# A nanobody against stage V sporulation protein S

The surface this nanobody covers on bacterial stage V sporulation protein S includes the target's N-terminus and first strand, a neighbouring helix, and the loop that follows the helix. It offers backbone groups for hydrogen bonding, a hydrophobic patch between strand and helix, and several acidic side chains.

Target sequence: MELIKVSGNSRTSAVAGAIAGVIREHGEASVQAIGAQAVNQAVKALALAQRYLKRDNLEIYMRAEFVDIEIEDKVRTAIRFLVDSRSVEGLADDEDAIA

Starting nanobody: EVQLVESGGGLVQPGGSLRLSCAASGFTFTKSIIIHWVRRAPGKGEELVARLRGYRGSTYYADSVKGRFTISADISKNTAYLQMNSLRVEDTAVYYCAREQKVYDFGGPTSTEFHWGQGTLVTVSS

Modelled complex:
Amino acid sequence: MELIKVSGNSRTSAVAGAIAGVIREHGEASVQAIGAQAVNQAVKALALAQRYLKRDNLEIYMRAEFVDIEIEDKVRTAIRFLVDSRSVEGLADDEDAIA
Amino acid sequence: EVQLVESGGGLVQPGGSLRLSCAASGFTFTKSIIIHWVRRAPGKGEELVARLRGYRGSTYYADSVKGRFTISADISKNTAYLQMNSLRVEDTAVYYCAREQKVYDFGGPTSTEFHWGQGTLVTVSS
């Protein structure tokens, strides 16, 4: 499963584009964020990625988990979103679908 | 604590078969798993033997093993396999499995990470 690490300074549209690209190519993605600002950007990006993926008749869904990661010899707790997808007929005709 | 452990190597006669296993711990196989089998013969560099891309169901095999080797994975067992048939003396090597993961880092560089097993020895000899 490919991993997308989000920072608090990440642009929502750039992260959403990466999520959509990984979902199109691999059908699933892992999205990871440390701290409140990065988690906020990740959630916004996931919502925007769903709009992009409606064009492909894809619906995404996710679950969140805690994960401990080591950065520069220190352990940090991250939120990881495990993102999956399914095909849904007619989703591309939804007025929320965008490019 | 991502770990891959290869097993199933050993001594086999030319024309024989072996099944290598690559058991994962510290992560779970999913439909998008990317697994490589790489071998290193004594005094030689690494050769990519096979690659499985789970999501698209695509496989790659080196020309030297096509038709003889088959890569597979069992998600429920968290394990990848290399079935080696019609073994030849030139197949003698240490065989490694590796998991490939692309990391898109919006706070740093994008990278491709590999997690390697320690290898299992296959000796093909009369």

Residues are numbered sequentially along each chain, not by an antibody scheme. Of the nanobody's three binding loops, CDR1 meets target M1, G27, E28 and D84, CDR2 lies at the end of the helix, and CDR3 pairs with the strand from L3 to K5. Each variant is compared with its parent, the best design so far. All structures and outcomes here are computed predictions, with no experimental test behind them.

## The three binding loops

The first variant changes S to R at position 32 in CDR1 and R to L at position 56 in CDR2, and the modelled interface deteriorates sharply. In the parent, binder S32 hydrogen-bonds to target E28 and the backbone of M1, while binder R56 only grazes target E25. The variant cannot be placed reliably on the target. Arginine may be too large for the serine's site, but the effects of the two mutations cannot be separated.

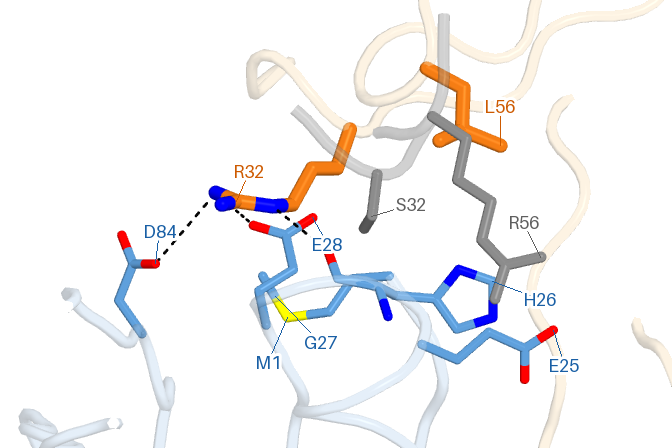
S to R at position 32 and R to L at position 56, with old side chains in gray, new ones in orange, and target residues, including M1, E25 and E28, in blue. Each close-up shows one of several predicted models, with close polar atoms joined by dashes; only those that persist from model to model count as bonds in the text.

Changing T to S at position 110 in CDR3 is predicted to improve binding. Neither residue makes a lasting contact with the target, so the contacts do not explain why losing a methyl group helps. S110 is carried forward.

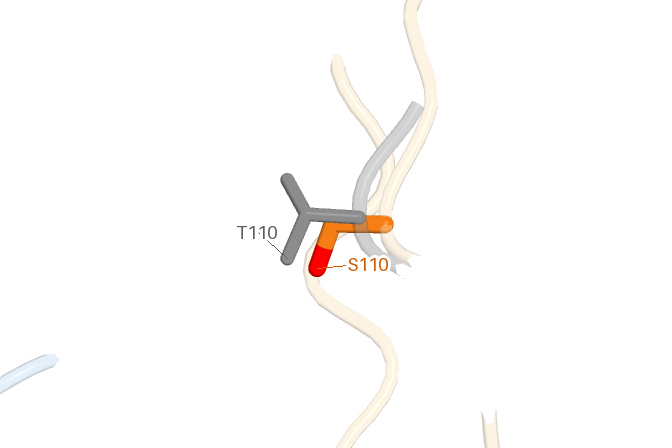
T to S at position 110, with no target residue near enough to be drawn.

With K to N at position 31 in CDR1 and Y to W at position 104 in CDR3, the modelled interface deteriorates greatly. Binder K31 lies against target G27 and E28, hydrogen-bonds to the G27 backbone and forms a salt bridge with D84. The shorter, neutral asparagine merely brushes E28. Tryptophan keeps the tyrosine's hydrogen bonds and its packing against target I4 and V22, which makes position 31 the likelier cause.

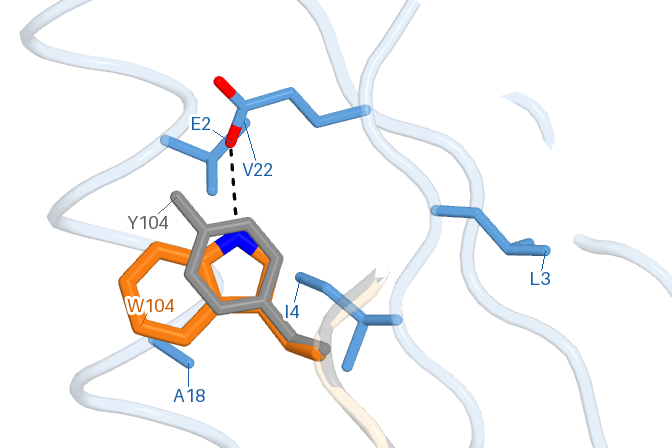
Y to W at position 104, beside target E2, L3, I4, A18 and V22.

Two CDR1 mutations, K to L at position 31 and S to N at position 32, are together predicted to impair binding severely. No dependable bound arrangement emerges, so the new contacts are unknown. Leucine cannot supply the lysine's charge to target D84, and asparagine may fit less well than serine against E28. Either could contribute.

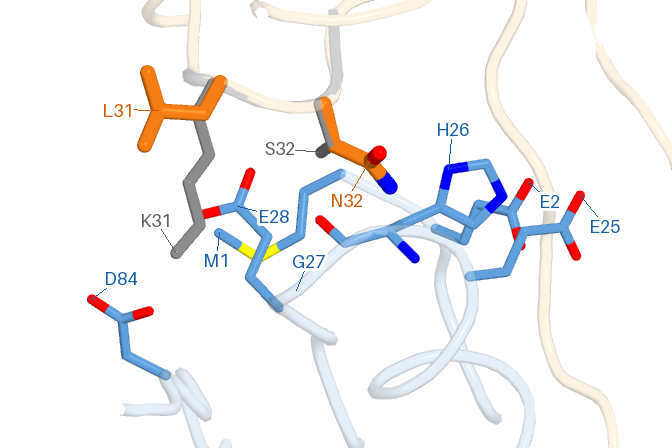
K to L at position 31 and S to N at position 32, laid onto the parent's pose near target G27, E28 and D84.

The next variant alters CDR3, with R to E at position 99 and G to P at position 107, and the modelled interface deteriorates markedly. Position 99 only skims target M1 with either charge. Proline packs against target N9, where glycine had faint contact with K5 and S7. Binder F106 gains hydrogen bonds through its backbone to target S7 and S10, while binder Y104 loses its bond to E2. The charge reversal or the rigid proline may reshape the loop at a cost the new bonds do not repay.

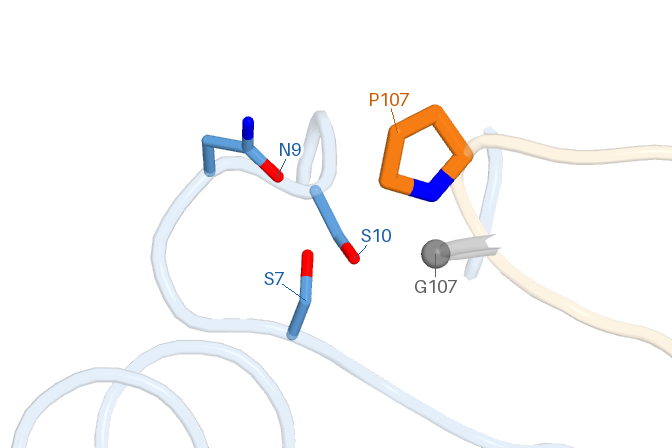
G to P at position 107, near target S7, N9 and S10.

In CDR2, R to S at position 53 with S to T at position 58 improves the modelled interface. Position 53 goes from no stable contact to a light touch on target H26, and position 58 has no stable contact before or after. Nearby, binder R56 gains a salt bridge with target E25. Removing a bulky positive neighbour may let R56 settle there, although neither mutation is tested alone. Both join S110 in the parent.

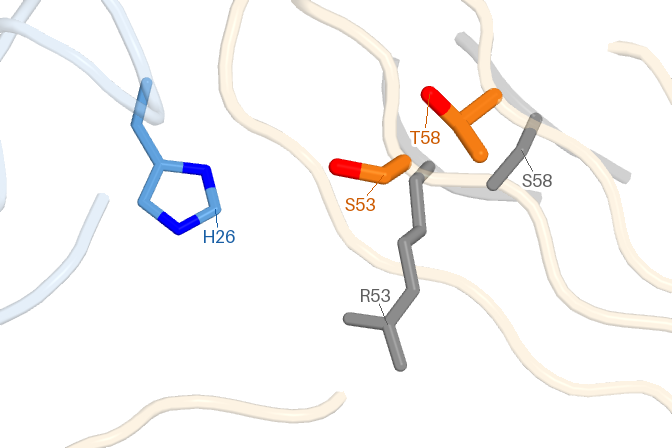
R to S at position 53 and S to T at position 58, with target H26.

## The first strand and the region around D84

Replacing D with E at position 105 in CDR3 is predicted to impair binding. Both acids rest against target K5, and the longer glutamate adds a salt bridge to it. However, binder F106 loses its packing against target I4, A14 and V15 and picks up S7. The new charge pair seems to be worth less than the hydrophobic contact lost next door.

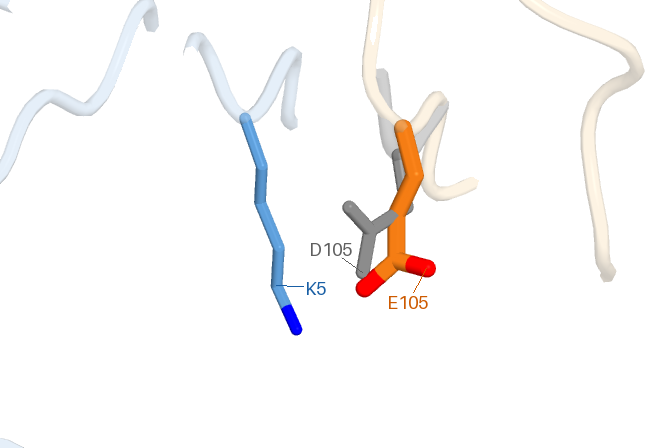
D to E at position 105, beside target K5.

When K to N at position 31 is made alone, the modelled interface deteriorates sharply. The salt bridge to target D84 and the hydrogen bond to G27 disappear, leaving only slight contact with E28. This mutation is therefore enough to cause a large predicted loss without W104, whose own effect remains unknown.

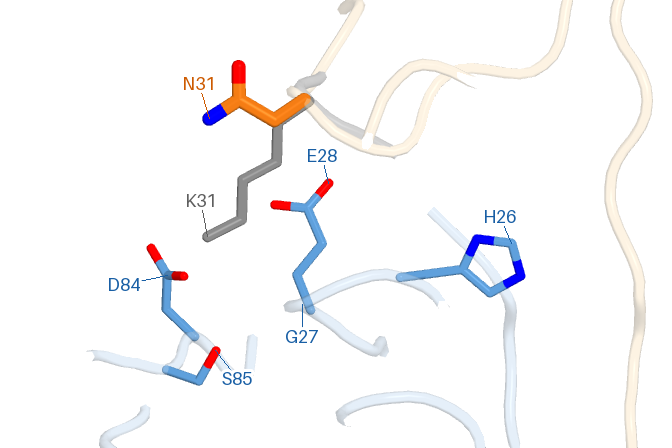
K to N at position 31, with target G27, E28 and D84.

Pairing K to G at position 31 with D to N at position 105 is predicted to impair binding greatly. Glycine has no side chain to reach target D84 and scarcely meets E28. Binder N105 still lies against target K5, while the salt bridge between binder R56 and target E25 is lost. The missing lysine probably accounts for much of the damage, though N105 may add to it.

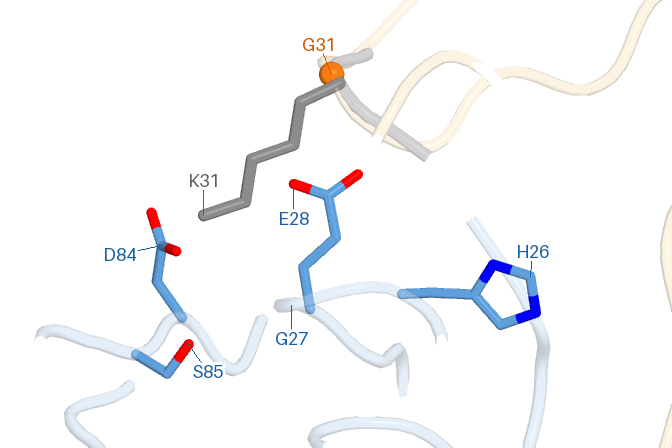
K to G at position 31, near target G27, E28 and D84.

The modelled interface also deteriorates severely with S to F at position 53 in CDR2 and V to Y at position 103 in CDR3. Phenylalanine, like serine, hardly touches target H26. Binder V103 packs against both L3 and K5 of the target, whereas tyrosine keeps only L3. Valine's branched side chain favors an extended backbone and may suit this strand pairing better, but either new ring could be responsible.

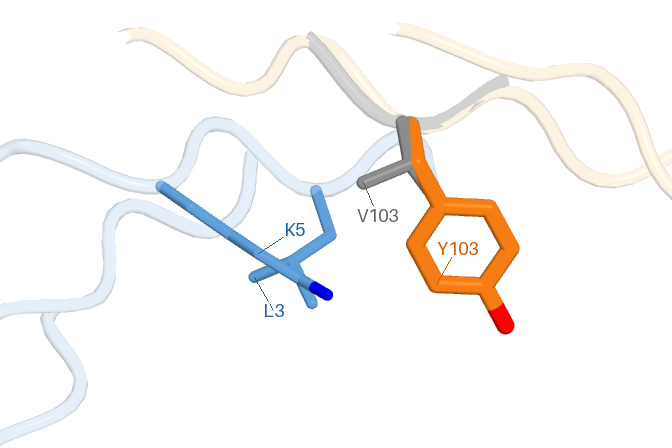
V to Y at position 103, beside target L3 and K5.

A single mutation of K to S at position 31 is predicted to impair binding strongly. Serine loses the bonds to target G27 and D84 and just grazes E28. Together with the asparagine and glycine variants, this suggests that the site needs lysine's reach and positive charge, which a small polar group cannot replace.

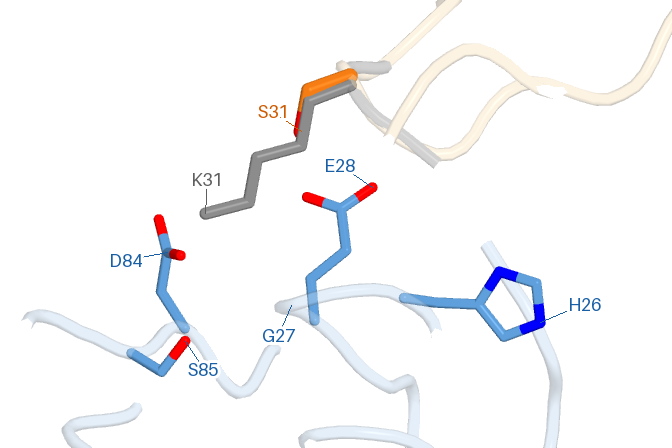
K to S at position 31, with target G27, E28 and D84.

## The helix and the loop after it

Changing I to L at position 34 in CDR1 leaves the modelled interface about as good as before. Isoleucine lightly touches target E2 and H26, while leucine packs more fully against H26. The closer contact brings no clear advantage, so the parent keeps I34.

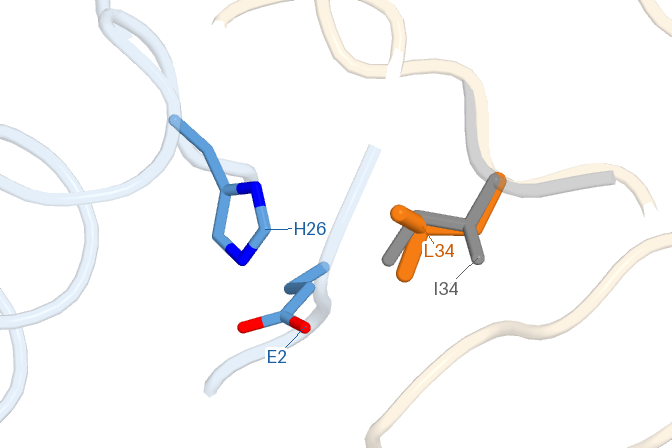
I to L at position 34, near target E2 and H26.

In CDR3, Y to T at position 104 with G to L at position 107 is predicted to impair binding. Threonine preserves the hydrogen bond to target E2, the backbone pairing with L3 and K5, and contact with I4, but no longer packs against E2 or the helix residue V22. Leucine adds packing against target K5 and S7, as does binder F106 against K5 and S10. Losing the ring's reach, or the glycine's flexibility, may outweigh these gains.

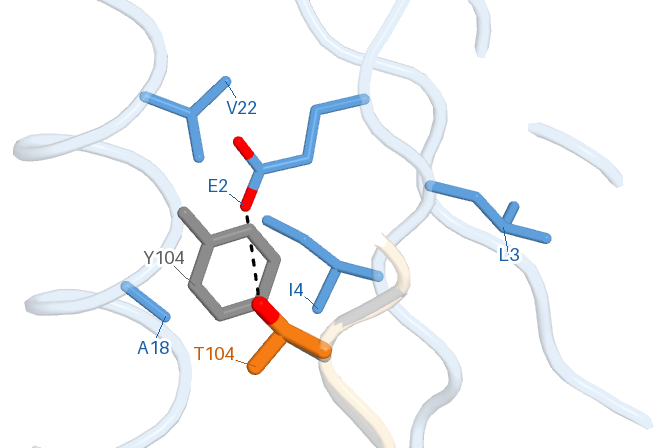
Y to T at position 104, with target E2, L3, I4, A18 and V22.

With I to V at position 34 in CDR1 and G to A at position 54 in CDR2, the modelled interface improves. Valine retains a faint contact with target H26 and drops the one with E2, and position 54 has no consistent contact in either form. Binder E100 also comes near target E2, a normally unfavorable meeting of like charges. The contacts do not explain the gain, which might come from how the loops are supported within the nanobody. Both mutations are carried forward.

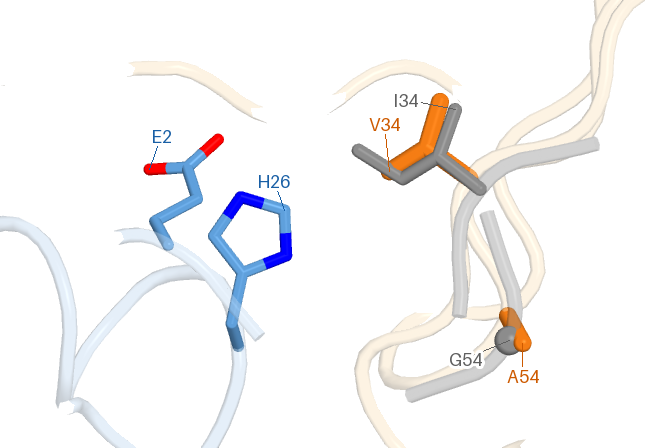
I to V at position 34 and G to A at position 54, with target E2 and H26.

Mutating S to L at position 32 in CDR1 is predicted to impair binding severely. The parent's serine nestles against target H26 and E28 and hydrogen-bonds to E28 and the M1 backbone. With leucine, the nanobody has no reliable placement. The same happens in the variants carrying arginine or asparagine here, which suggests a tight polar site with little room beyond a serine.

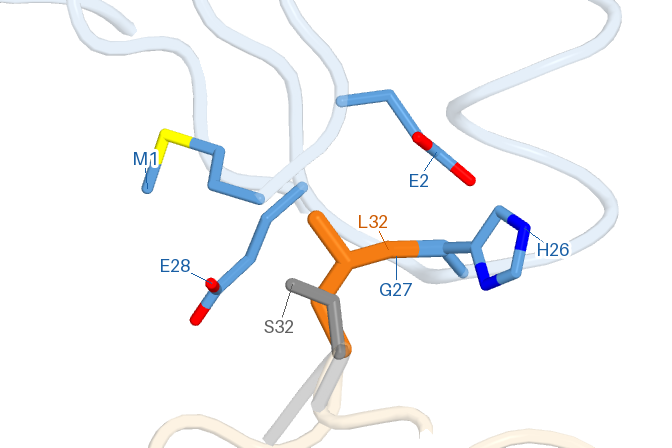
S to L at position 32, near target M1, H26 and E28.

The modelled interface deteriorates with Y to S at position 55 in CDR2. Tyrosine covers target E25, H26 and G27 at the end of the helix, whereas serine contacts only H26, albeit with a new hydrogen bond. Binder R56 also loses a hydrogen bond to the backbone of target R24, and binder E100 moves away from target E2. The ring's broad coverage appears to matter more than the new bond or the eased repulsion.

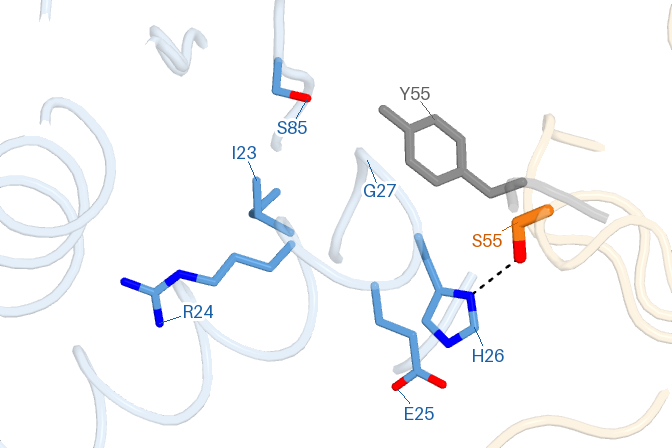
Y to S at position 55, with target R24, E25, H26 and G27.

## The whole interface

The best design carries five mutations: I to V at position 34, R to S at position 53, G to A at position 54, S to T at position 58 and T to S at position 110. Its interface is modelled with confidence, and it is predicted to bind far better than the starting nanobody.

Final nanobody: EVQLVESGGGLVQPGGSLRLSCAASGFTFTKSIVIHWVRRAPGKGEELVARLSAYRGTTYYADSVKGRFTISADISKNTAYLQMNSLRVEDTAVYYCAREQKVYDFGGPSSTEFHWGQGTLVTVSS

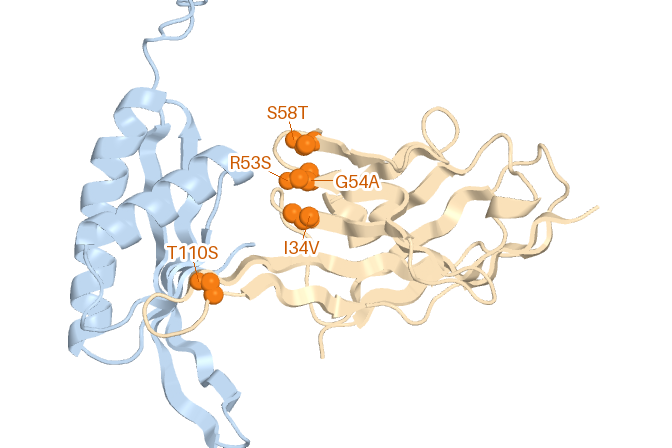
The final complex, with the target in pale blue, the binder in pale orange, and side chains that differ from the start as orange spheres.

The predictions favor a binder that holds both the target's first strand and the loop after its helix. In CDR1, that means a long, positive lysine at position 31 for target G27 and D84, and a small, hydrogen-bonding serine at position 32 for E28. In CDR2, they favor an aromatic ring at position 55 over the helix end, with R56 paired to target E25. In CDR3, they favor backbone pairing along positions 102 to 106, with a compact valine at 103 and rings at 104 and 106 covering the target's hydrophobic I4, A14, V15, A18 and V22.

The predicted gains come from small or modest side chains at positions with little direct target contact. The changes to avoid are shortening or neutralizing K31, enlarging S32, removing the ring at position 55, and accepting a new polar bond at the expense of existing packing.